# Designing an antibody Fv against a DksA/TraR zinc finger protein

The target is a zinc finger DksA/TraR C4-type domain-containing protein from a Gammaproteobacteria bacterium.

Target sequence: MEKLSNQQLAAIRKRLLQLEKNLSQQMEINRDAASIVALDQTSVGRVSRMGAIQQQSIALSTRRKTCLRLKRVQDALRALADNGYGFCEQCNELIAFERLLARPEANLCISCQNHADTKT

Starting Fv, numbered sequentially along each chain: VH: EVQLVESGGGLVQPKGSLKLSCAASGFTFSSSFMNWVRQAPGKGLEWVARIKTKKIDYATYYADSVKDRFTISRDDSQSMLYLQMNNLKTEDTAMYYCVRDIKFDPKTGKPKEEQYWGQGTLVTVSA VL: DIQMTQSTSSLSASLGDRVTISCRASQDIENRLNWYQQKPDGTVKVLIYYASNLLSGVPSRFSGSGSGTDYSLTISNLEQEDIATYFCQQKQGGRWTFGGGTKLEIK

All structures and outcomes here are computed predictions, with no experiments behind them.

## The heavy CDR3 and light CDR1 loops

The first variant, heavy Gly109Asn in CDR3, ranks worse than the starting design. The glycine backbone hydrogen-bonds to target His115. With asparagine, the complex cannot be modelled reliably, so there are no new contacts to explain the drop. Glycine stays.

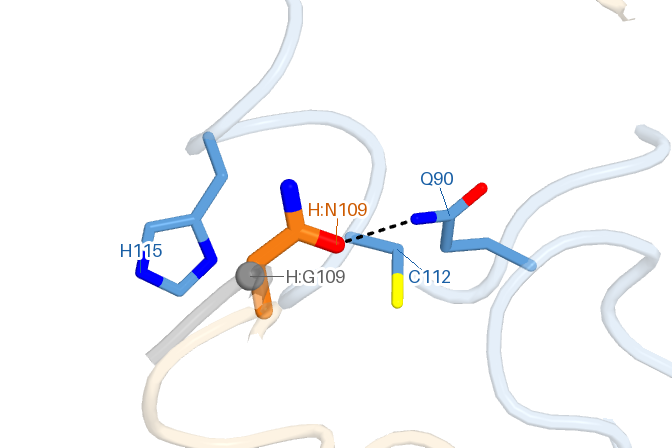
Heavy Gly109Asn, with the old residue in gray, the new one in orange, and target Gln90, Cys112 and His115 in blue. In every panel, a dashed line is a polar contact in that particular model; the discussion ignores those that don't recur across predictions.

With light Gln27Trp in CDR1, the modelled interface improves. Glutamine rests against target Lys71, whereas tryptophan lies on Cys67, a helical turn away. The broad indole ring may cover this helix better, and the backbone of light Gly94 also gains a hydrogen bond to target Glu89. This variant becomes the working design.

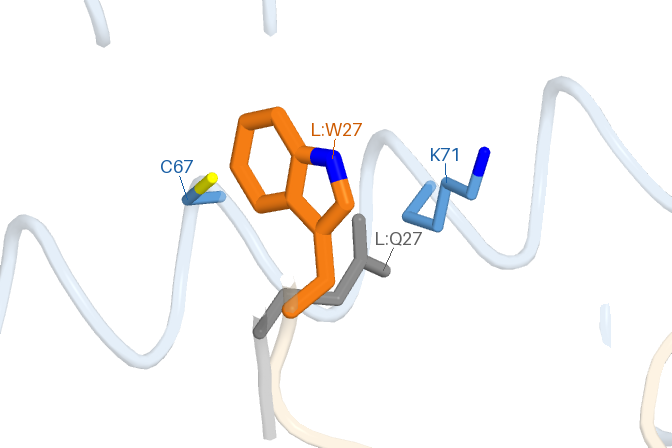
Light Gln27Trp beside target Cys67 and Lys71.

In the same loop, light Glu30Ile with light Arg32Ser scores far below the working design. Glu30 touches target Leu68 and forms a salt bridge with Arg72. Light Arg32 hydrogen-bonds to target Asn107 and contacts Leu108, though it sits near the like charge of Arg72. The variant yields no trustworthy structure and is dropped. Losing the salt bridge is a plausible cause, but either mutation could be responsible.

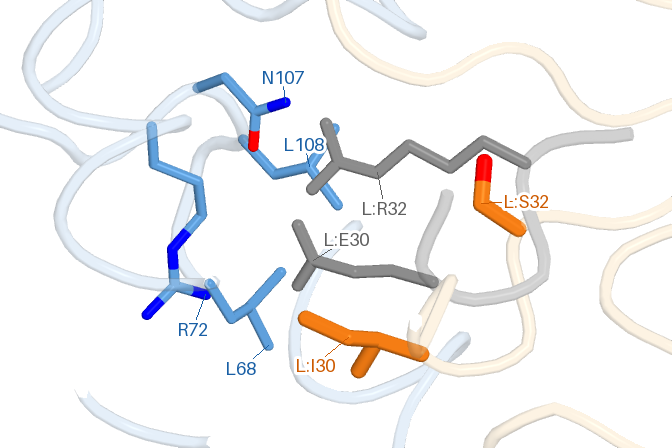
Light Glu30Ile and Arg32Ser with target Leu68, Arg72, Asn107 and Leu108.

Heavy Phe104Leu, in CDR3, leaves the ranking essentially unchanged. Both residues lean on target Gln90 and hydrogen-bond to it backbone to backbone, which suggests the aromatic ring is dispensable. Elsewhere, light Arg32 gains a salt bridge to target Glu89 and light Asn53 a hydrogen bond to target Lys119, without net benefit. The working design keeps phenylalanine.

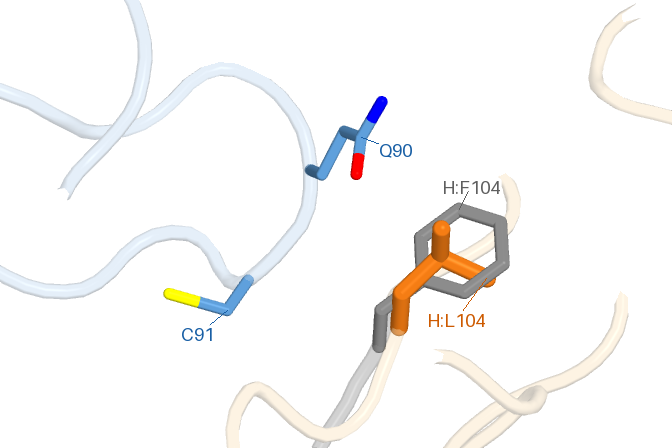
Heavy Phe104Leu next to target Gln90 and Cys91.

## The loop around target Phe87

Heavy Lys52Leu in CDR2, together with heavy Lys103Arg in CDR3, is predicted to stabilize the complex greatly. Lys52 only grazes target Gly84 and Phe87, while leucine settles against the Phe87 ring. Arginine at heavy 103 meets target Cys91 and Asn92, just as lysine does. Light Tyr50 gains contact with target Lys119, and light Gly94 loses its bond to target Glu89.

Putting a hydrophobic side chain in place of a charge beside an aromatic ring is an appealing explanation, but the gain belongs to the pair. Both mutations are carried forward.

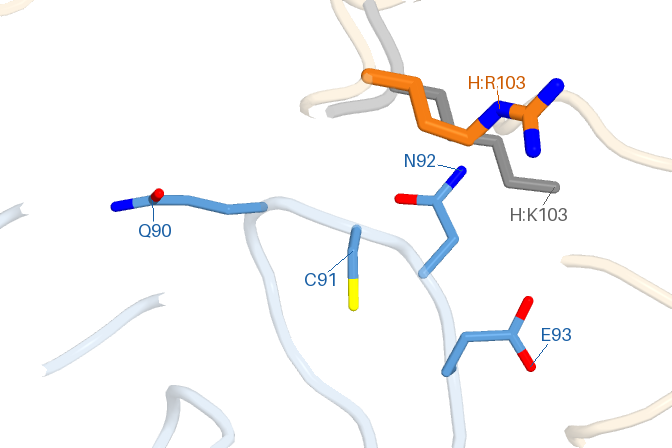
Heavy Lys103Arg with target Gln90, Cys91, Asn92 and Glu93.

Next come heavy Ile56Glu in CDR2 and light Tyr49Phe in the framework, and the modelled interface deteriorates sharply. Glutamate reaches target Phe87 as isoleucine does, but heavy Phe33 and Leu52 both lose that ring, and heavy Arg50 loses its salt bridge with target Glu89. Light 49 merely trades a faint contact with target Lys119 for one with Gln90.

New contacts with target Lys3, Arg78 and Glu89 do not compensate. A carboxylate may disrupt the nonpolar cluster around Phe87, although its effect is not isolated here. Neither mutation is kept.

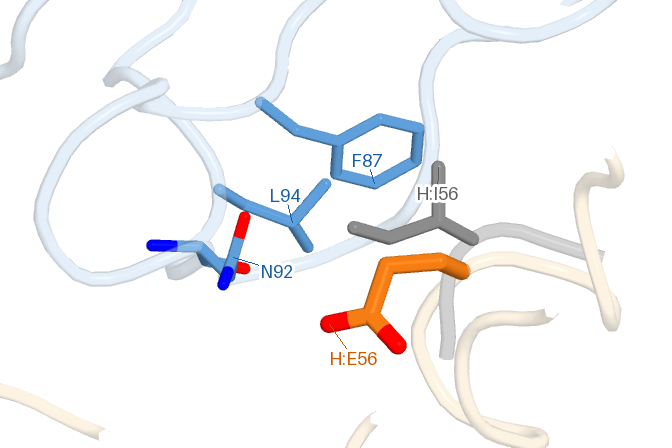
Heavy Ile56Glu near target Phe87, Asn92 and Leu94.

Heavy Phe33Val in CDR1, paired with light Gly94Ser in CDR3, scores above the working design. The smaller valine keeps contact with target Phe87 and gives up Asn92. Serine brushes target Glu89, where glycine has no lasting contact.

Around them, heavy Ile56 picks up target Leu94, heavy Asp57 presses against target Lys3, and heavy Tyr61 meets target Asp82, while the heavy Arg50 salt bridge to target Glu89 disappears. The pair may let the heavy chain seat itself more closely. Both mutations join the working design.

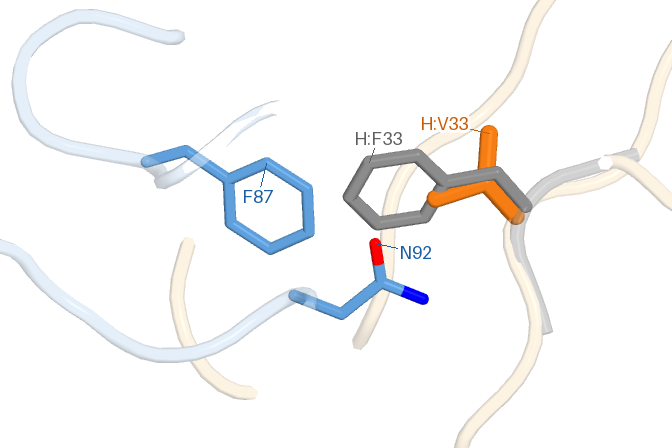
Heavy Phe33Val with target Phe87 and Asn92.

## Around target Cys91 and His115

The variant combining heavy Gly109Leu with light Tyr50Asp, in CDR2, ranks worse. Glycine now only skims target His115, whereas leucine spreads over Ser111, Cys112 and His115. Aspartate preserves the tyrosine's hydrogen bond to target Gln90.

However, the Fv shifts on the target. Light Arg32 gains hydrogen bonds to target Glu89 and Gln90, and heavy Ile56 reaches target Asn92, but heavy Ser31, Val33 and Lys55 lose their respective contacts with target Asn92, Phe87 and Leu94. The local gain seems to come at the expense of the wider fit, and the pair is discarded.

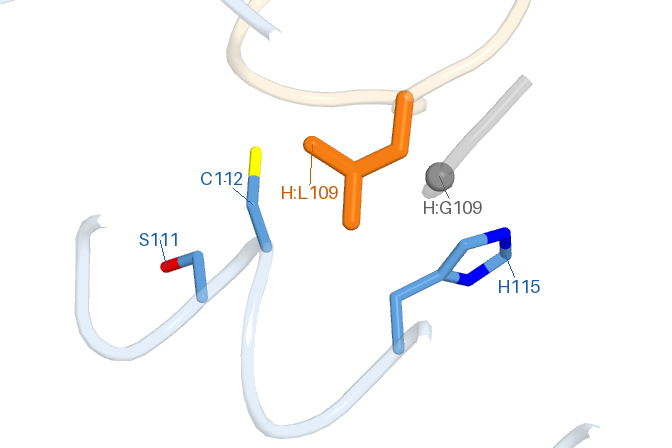
Heavy Gly109Leu beside target Ser111, Cys112 and His115.

Heavy Gly109Ala alone is predicted to destabilize the complex. Alanine sits against target His115, while light Lys91 loses its packing against target Glu89. Since even a methyl group carries a cost, the loop may need the close approach or unusual backbone angles that glycine allows. The working design is unchanged.

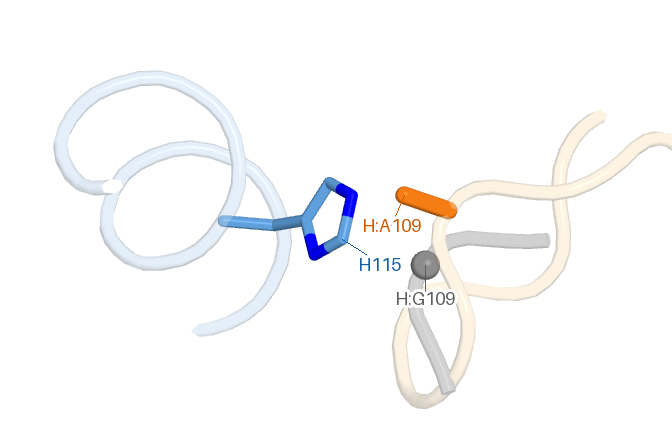
Heavy Gly109Ala next to target His115.

Restoring the original lysines with heavy Leu52Lys and Arg103Lys gives a variant that scores far below the working design. Lys52 forms a salt bridge with target Glu89 in place of leucine's contact with Phe87, and heavy Lys103 keeps target Cys91 but loses Asn92. Heavy Ser31, Val33 and Lys55 again lose their holds on target Asn92, Phe87 and Leu94.

The new salt bridge apparently cannot repay the lost packing. Leucine and arginine stay, with their separate contributions still unresolved.

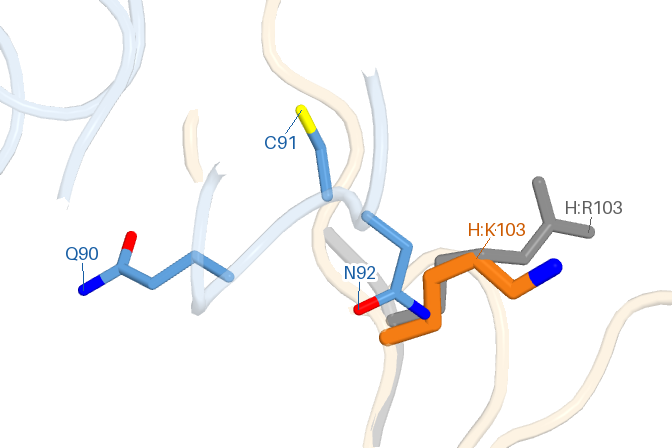
Heavy Arg103Lys with target Gln90, Cys91 and Asn92.

When heavy Ile102Thr and Gly109Tyr enter CDR3 together, the modelled interface deteriorates badly. Threonine, like isoleucine, makes only glancing contact with target Gln90, and it also brushes Asn92. Tyrosine covers target Gln90, Cys112 and His115, and further contacts appear elsewhere, yet heavy Ser31 loses its backbone hydrogen bond to target Asn92.

These contacts hardly explain so large a fall, although it fits a preference for glycine at heavy 109. Both mutations are left behind.

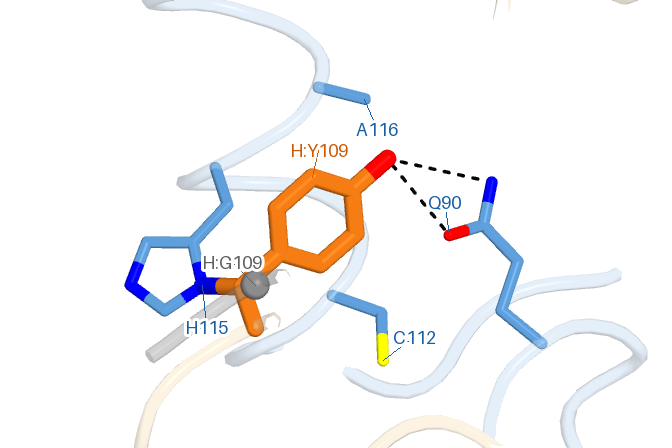
Heavy Gly109Tyr among target Gln90, Cys112, His115 and Ala116.

## Target Lys3 and the surface facing the light chain

Heavy Asp57Glu with light Ser52Ala, each in its chain's CDR2, ranks level with the working design. Either acid lies against target Lys3 and forms a salt bridge with it, so side-chain length seems to matter little here. Light 52 has no persistent target contact before or after. The pair is not adopted.

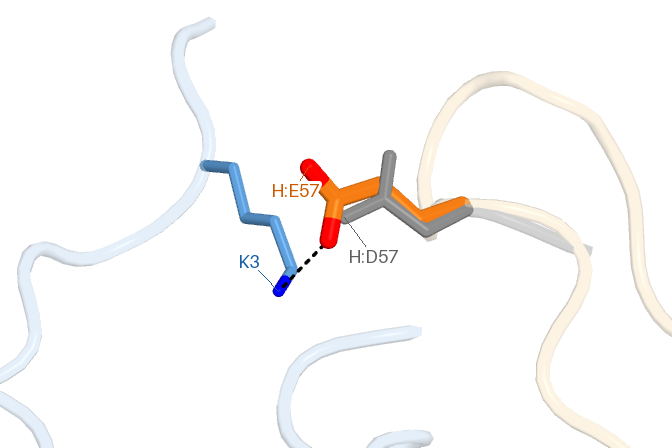
Heavy Asp57Glu beside target Lys3.

Light Asp28Ile in CDR1 plus light Ser52Thr scores about the same as the working design. Aspartate touches target Leu68, and isoleucine extends that contact along the helix to Arg64 and Cys67. Light 52 still does not engage the target. Light Glu30 gains packing against target Arg72, while light Lys91 loses its packing against target Glu89, so the gains and losses may cancel. Neither mutation is retained.

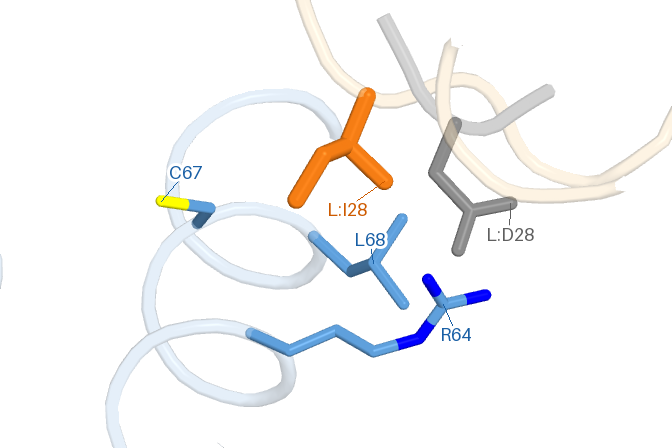
Light Asp28Ile with target Arg64, Cys67 and Leu68.

Combining heavy Ile102Ser and light Arg32Phe makes no clear difference to the ranking. Serine grazes target Gln90 much as isoleucine does. Phenylalanine removes the positive charge near target Arg72 and rests on Leu108, but light Lys91 again loses packing against target Glu89. The working design stays as it is.

Arginine thus appears replaceable at light 32. That points toward light Glu30Ile as the cause of the earlier drop in this loop, though serine may simply be a poorer replacement than phenylalanine.

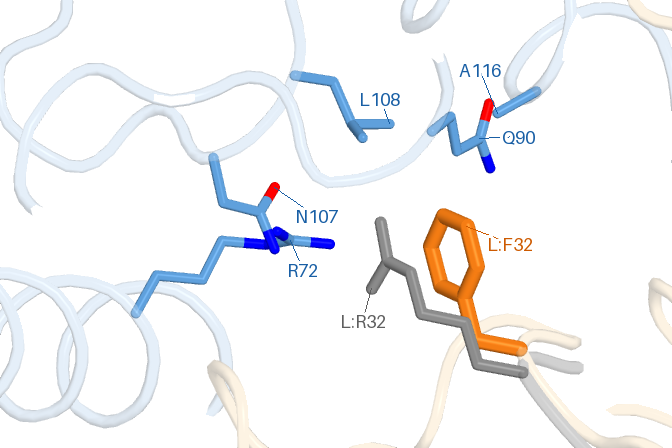
Light Arg32Phe with target Arg72, Gln90, Asn107, Leu108 and Ala116.

## The interface as a whole

The best design carries heavy Phe33Val, Lys52Leu and Lys103Arg, along with light Gln27Trp and Gly94Ser. It ranks far better than the start, and its interface is predicted with confidence.

Final sequence: VH: EVQLVESGGGLVQPKGSLKLSCAASGFTFSSSVMNWVRQAPGKGLEWVARILTKKIDYATYYADSVKDRFTISRDDSQSMLYLQMNNLKTEDTAMYYCVRDIRFDPKTGKPKEEQYWGQGTLVTVSA VL: DIQMTQSTSSLSASLGDRVTISCRASWDIENRLNWYQQKPDGTVKVLIYYASNLLSGVPSRFSGSGSGTDYSLTISNLEQEDIATYFCQQKQGSRWTFGGGTKLEIK

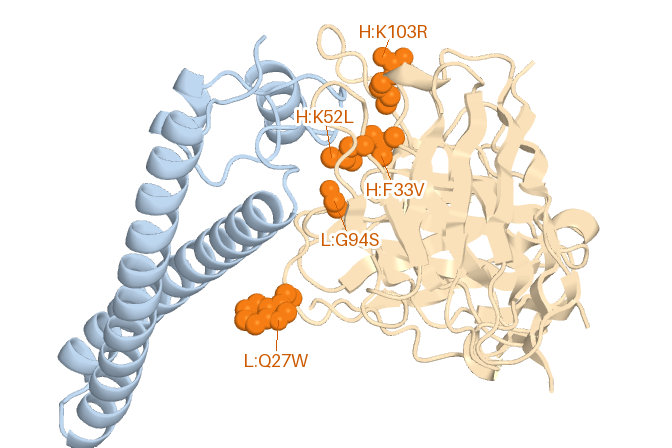
The final complex, with the target in pale blue, the Fv in pale orange, and side chains that differ from the start as orange spheres.

The predictions favor a nonpolar cradle for target Phe87, built from heavy Val33, Leu52 and Ile56. Variants that put a charge at heavy 52 or 56 rank far worse, though each carries a second mutation. Charges appear better placed around this patch, where heavy Lys55 pairs with target Glu93 and either acid at heavy 57 pairs with target Lys3.

In heavy CDR3, the favored arrangement has Arg103, supported only in combination with Leu52, against target Cys91 and Asn92. Backbone hydrogen bonds run from heavy 104, which accepts phenylalanine or leucine, to target Gln90, and from heavy Pro106 and Lys107 to target His115. Heavy 109 is best left as glycine, since every variant with a side chain there scores lower.

On the light chain, the predictions favor tryptophan at 27 against target Cys67 and Lys71, and probably an acid at 30 facing target Arg72. Light Tyr50, Lys91 and Gln92 supply polar contacts to target Gln90, Glu89 and Asp75, respectively. Light 28 and 52 appear tolerant of the substitutions tried. Throughout, avoid adding bulk or salt bridges for their own sake, because a new local contact can come with a poorer modelled fit across the rest of the interface.